The target is a beta-lactamase-inhibitor-like PepSY-like domain-containing protein from Pseudomonadota.

Target sequence: MKTFLTTVAALTIAIPALAKEEEIMMNEAPDAAVATAQANSQGREFDGVLRQIEQGVLMYEFIGTKVDGLGFAVEVFADGTLWETAEEITMEQVPEIVVAAFNADLPGFLPEIIEKNTREDGTLVVYEFEGQFNGEMTEAEVHEDGSNFSIESDDEG

Starting minibinder sequence: MRERVIRLLDAAYERDKSRSGHRLVLALRRAYEAGDEEEFAAILEAAKDDPRIEDIVEFYREEVGR

Every structure and outcome here is computed, and no binding has been measured.

## Mutant 1: R19M

Binder R19, on helix 2, forms salt bridges with target E75 and E84, hydrogen-bonds to E141 through the backbone, and rests against R119 despite their like charges. Changing it to methionine gives a mutant that underperforms the starting design in silico by a wide margin, so the start remains the incumbent. No reliable complex is predicted. Methionine is long and flexible but uncharged, which probably leaves the glutamates without a partner.

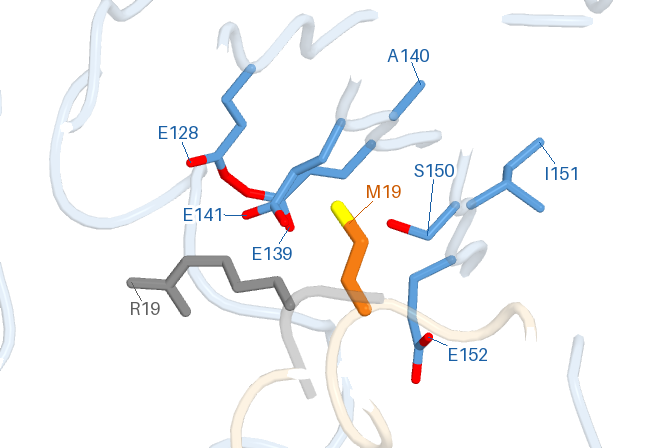
R19M near target E128, E139, E141 and E152, with the old side chain gray, the new one orange and target residues blue. Throughout, dashed lines are the polar contacts of just the one model drawn; the description keeps to bonds found in a majority of the models.

## Mutant 2: A27L

Farther along helix 2, binder A27 lies against target V57 and F77. With leucine in its place, the design badly underperforms in silico and is dropped. Its position on the target becomes uncertain. Hydrophobic neighbours might seem to invite leucine, but there may be no room for it.

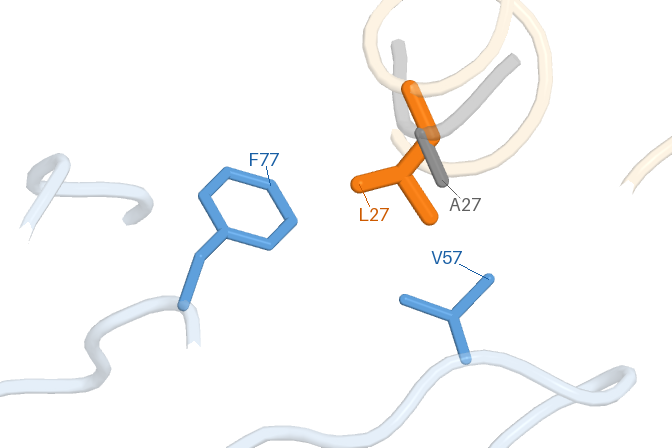
A27L beside target V57 and F77.

## Mutant 3: A27P

Proline now replaces the same alanine facing target V57 and F77. In silico, this mutant falls far short of the incumbent, and no dependable binding mode emerges. Proline lacks the backbone NH that a helix uses for hydrogen bonding, so it may distort helix 2 as well as crowd the contact.

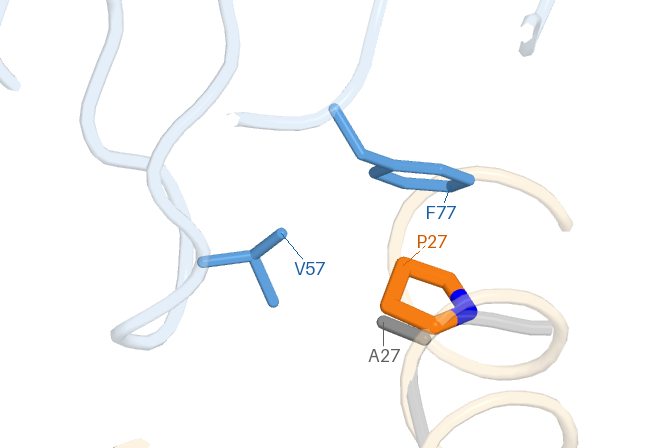
A27P beside target V57 and F77.

## Mutant 4: I56V

Binder I56, on helix 4, has no consistent contact with the target. Valine shortens it by one carbon. The mutant outperforms the starting design in silico and becomes the incumbent. V56 also stays off the target, so its contacts do not explain the gain, though a shift in the binder's internal packing is possible.

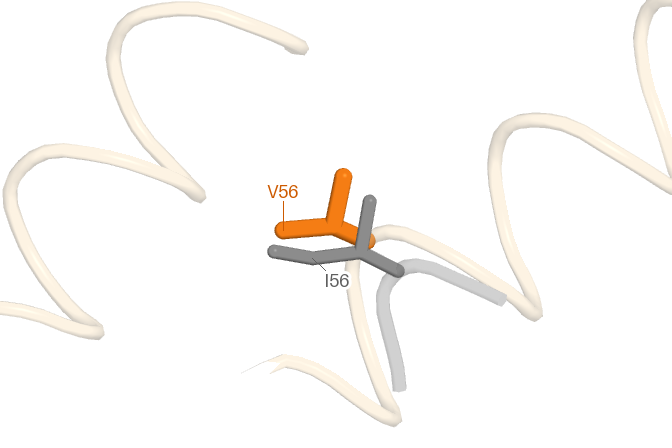
I56V, with no target residue near enough to draw.

## Mutant 5: Y13H and R19Y

Binder Y13, on helix 1, grazes target E120, L124 and H143, while R19 in the incumbent pairs with target E75, E84, E128 and E141. Histidine and tyrosine replace them, respectively. The double mutant underperforms severely in silico, and neither change is kept. It has no trustworthy placement on the target. The two effects cannot be separated, although losing the charge at 19 would fit the R19M result.

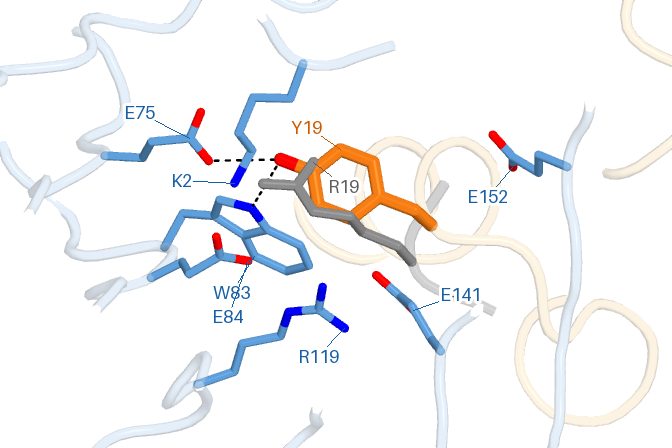
R19Y among target E75, W83, E84, R119, E141 and E152.

## Mutant 6: R23V

Binder R23, a helical turn beyond R19, forms a salt bridge with target E54 and lies against M59 and W83. The valine mutant heavily underperforms the incumbent in silico, with no credible complex. Arginine offers both a charged tip and a long stem for nonpolar contact. Short, neutral valine probably supplies neither, and it is less suited to a helix.

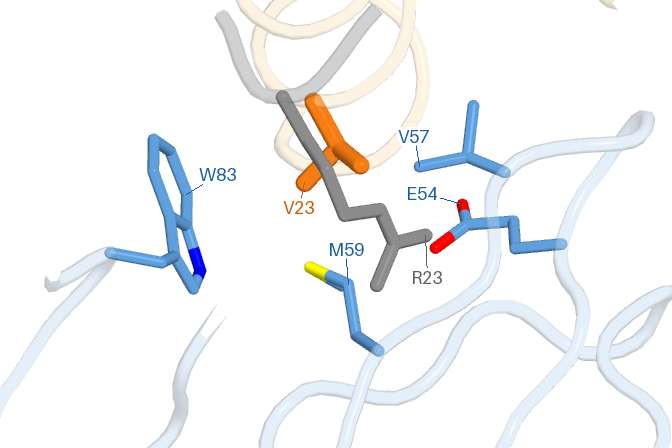
R23V near target E54, V57, M59 and W83.

## Mutant 7: R19N

Asparagine takes the place of binder R19 among target E75, E84, E128 and E141. The result is a large underperformance in silico, and the prediction settles on no convincing arrangement. Asparagine can donate hydrogen bonds, but polarity alone seems insufficient. All the replacements tried here lack the positive charge that complements this acidic cluster.

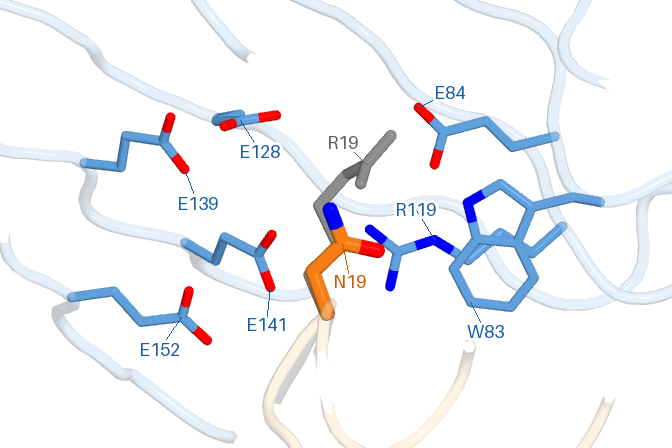
R19N near target W83, E84, R119, E128, E139 and E141.

## Mutant 8: Y13E

Binder Y13, in glancing contact with target E120, L124 and H143, becomes glutamate. This mutant underperforms in silico and is set aside. The new carboxylate sits near target E120, so repulsion is a likely cause. Elsewhere, binder K17 loses contact with target H143, and binder H22 with target R119.

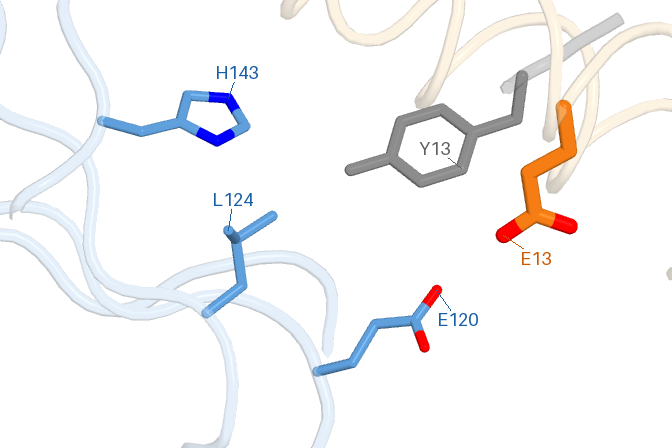
Y13E near target E120, L124 and H143.

## Mutant 9: K17N and L24Q

Binder K17, in the loop before helix 2, rests on target H143 and N148, and binder L24 just brushes target Q55. They become asparagine and glutamine. Together the changes underperform in silico, leaving the incumbent in place.

N17 hydrogen-bonds to target N148 and the F149 backbone, and uses its own backbone to reach S150. Q24 only skims target Q55 and V57. Binder Y13 gains a hydrogen bond to target E120, but binder R19 loses its salt bridge to target E128, and binder H22 slips off target R119 and E120. New hydrogen bonds do not guarantee a better design, and neither change can be blamed individually.

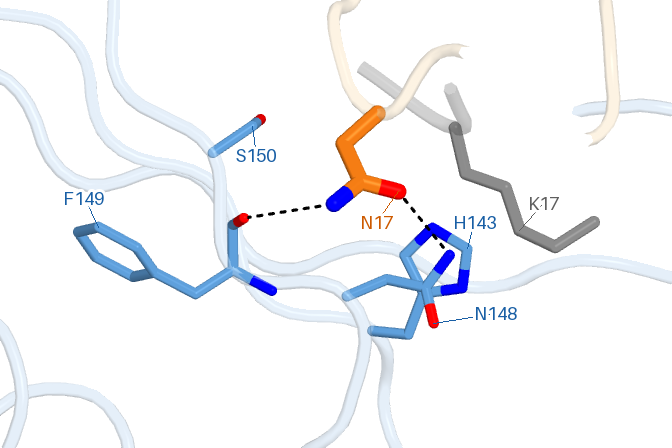
K17N beside target H143, N148, F149 and S150.

## Mutant 10: Y13F

Phenylalanine removes just the hydroxyl from binder Y13, at the edge of target E120, L124 and H143. The mutant roughly matches the incumbent in silico and is not adopted. F13 makes no persistent target contact. The tyrosine's light touch seems dispensable in this design, which suggests that Y13E suffers more from adding a charge than from losing that contact.

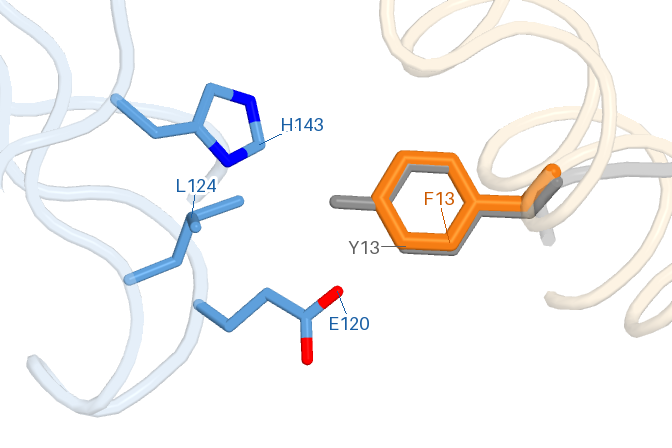
Y13F near target E120, L124 and H143.

## Mutant 11: A27W

Tryptophan replaces binder A27 against target V57 and F77. Compared with the incumbent, it underperforms drastically in silico and yields no reliable bound structure. Any chance of aromatic stacking with F77 is probably outweighed by bulk, as the leucine result also suggests.

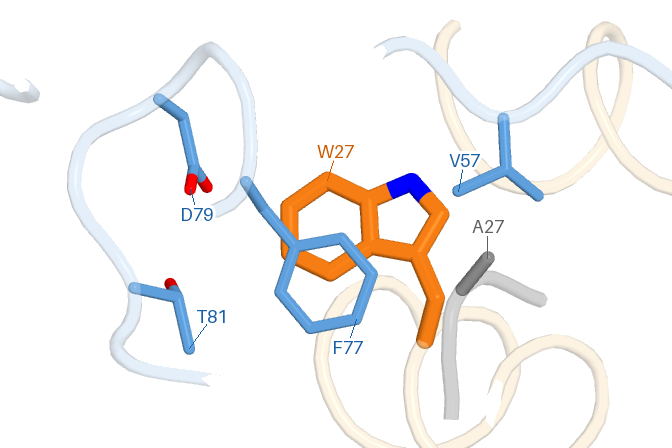
A27W near target V57, F77, D79 and T81.

## Mutant 12: R23Q

Binder R23, which pairs with target E54 and leans on M59 and W83, becomes glutamine. In silico the mutant underperforms by a long way, and its placement is unresolved. Glutamine suits a helix and retains some length and hydrogen-bonding ability, so the missing charge and full reach are the likelier problems.

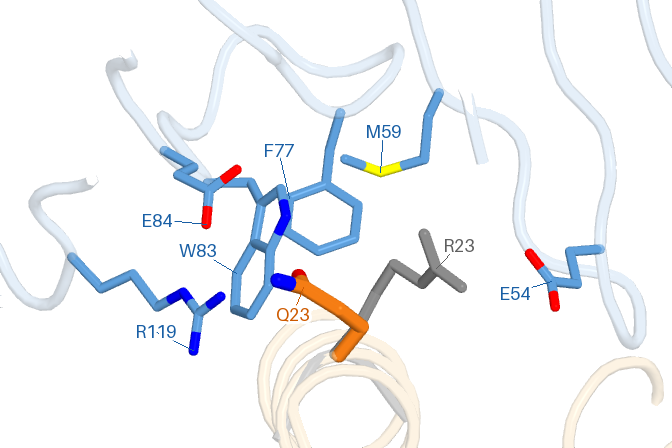
R23Q laid onto the incumbent's pose, near target E54, M59, W83 and E84.

## Mutant 13: R30M

Binder R30, also on helix 2, lies along target F77, D79 and T81 and forms a salt bridge with D79. The methionine mutant underperforms in silico, though less severely than those at 19 and 23, and is discarded. The complex is again uncertain. Methionine could mimic the arginine's stem, but it cannot pair with D79, which plausibly explains the loss.

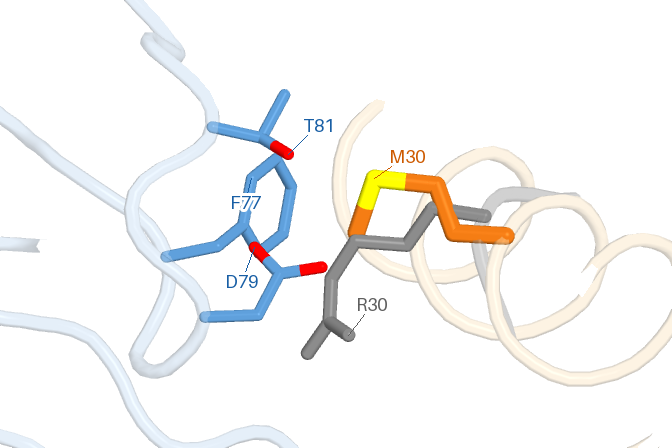
R30M beside target F77, D79 and T81.

## Mutant 14: K17H and L26K

Histidine replaces binder K17, which contacts target H143 and N148, and lysine replaces binder L26, which sits against target F77 and W83. The pair outperforms the incumbent in silico, and both changes carry forward.

H17 keeps the N148 contact, while K26 still lies against both aromatic rings. Binder Y13 gains a hydrogen bond to target E120, whereas binder R19 loses its salt bridge to target E128 and binder H22 leaves target W83 and R119. Lysine's stem may stand in for leucine while its charge suits the acidic surface, but neither change is tested alone. Similar losses occur in mutant 9, so they do not decide the outcome by themselves.

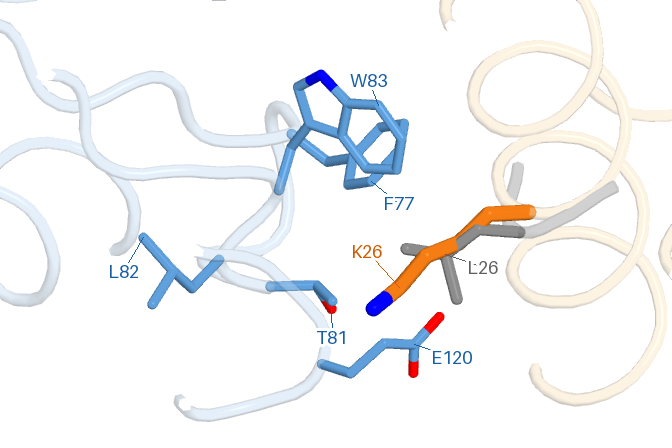
L26K near target F77, T81, L82, W83 and E120.

## Mutant 15: A27G

Glycine removes the methyl group that binder A27 presents to target V57 and F77. This mutant outperforms in silico and takes over as the incumbent. G27 hardly touches either residue, but binder R23 now rests on target V57 and hydrogen-bonds to the backbones of E54 and V57. Although glycine usually destabilizes a helix, here it may let helix 2 settle closer. That reading also fits the poor results with leucine, proline and tryptophan.

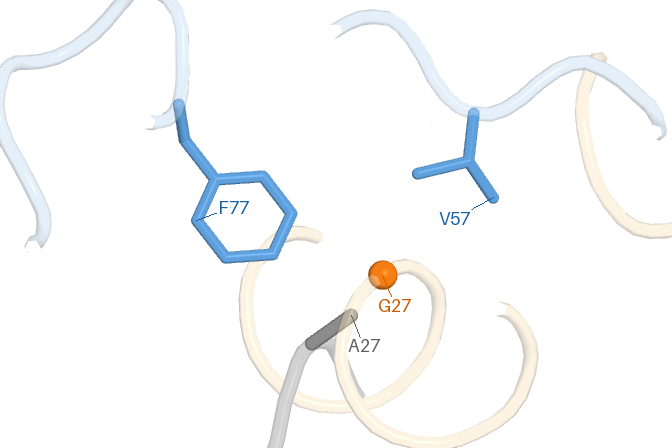
A27G beside target V57 and F77.

## Mutant 16: G21L

Binder G21, early in helix 2, has only a marginal contact with target E152. With leucine there, the design outperforms the incumbent in silico and replaces it.

L21 itself has no steady partner on the target. Binder H22 gains hydrogen bonds to target R119 and E120, binder Y13 trades target E120 for a hydrogen bond to H143, and binder A47 loses contact with target Q55. The benefit is probably indirect: leucine favors a helix more than glycine does and may steady its neighbours.

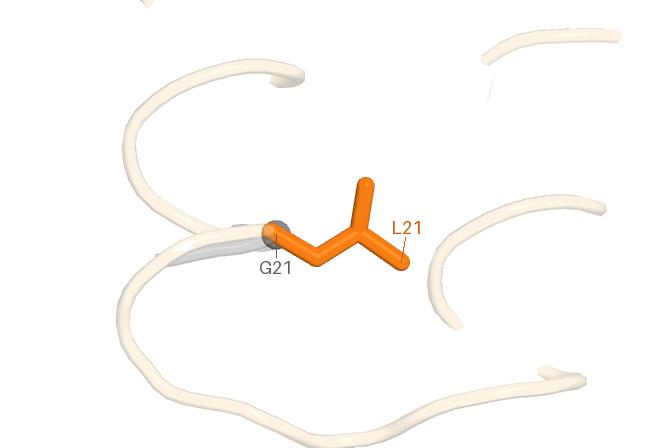
G21L, with no target residue within drawing range.

## Mutant 17: R23Y

Binder R23 now forms salt bridges with target E54 and E75, hydrogen-bonds to the E54 and V57 backbones, and lies against V57 and M59. Changing it to tyrosine makes the design underperform sharply in silico, so arginine stays. No convincing complex is predicted. Like valine and glutamine, tyrosine lacks the positive charge, and its rigid ring is unlikely to reproduce this network.

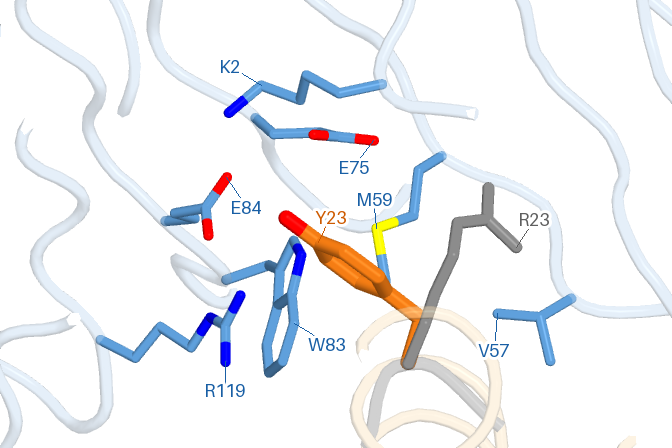
R23Y laid onto the incumbent's pose, near target V57, M59, E75, W83 and E84.

## What the target wants

The best design is mutant 16, carrying K17H, G21L, L26K, A27G and I56V. It far outperforms the starting design in silico, and its interface is predicted with confidence.

Final sequence: MRERVIRLLDAAYERDHSRSLHRLVKGLRRAYEAGDEEEFAAILEAAKDDPRIEDVVEFYREEVGR

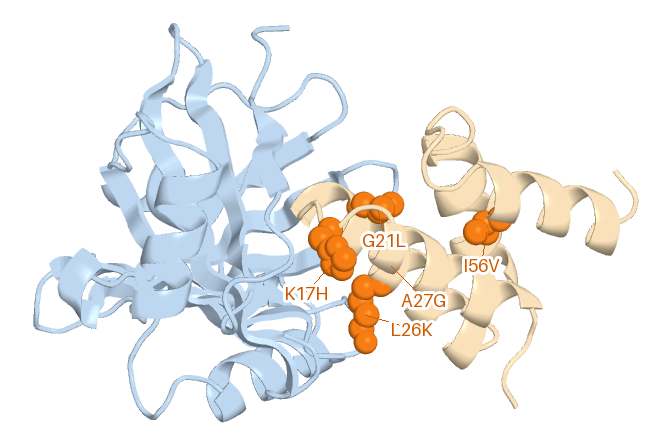
The final complex, with the target pale blue, the binder pale orange and the changed side chains as orange spheres.

The predictions favor a helix that presents long, positive side chains to the target's acidic, largely strand-built face. Binder R19 pairs with target E75, E84, E128 and E141, binder R23 with target E54 and E75, and binder R30 with target D79. Every neutral replacement tried at these positions does worse, especially at 19 and 23.

Binder position 27 is best kept minimal, with glycine favored opposite target V57 and F77. Position 26 accommodates a leucine or lysine against target F77 and W83. Binder S20 hydrogen-bonds to target E152, and binder H22 to target R119 and E120, though neither position is varied. Binder H17 rests on target N148, but its benefit cannot be separated from that of K26. Leucine at 21 and valine at 56 are favored without steady target contact, so the binder's own structure deserves attention too.

The predictions argue against removing the charge at binder positions 19, 23 or 30, putting bulk or proline at 27, and placing an acidic side chain at 13 beside target E120.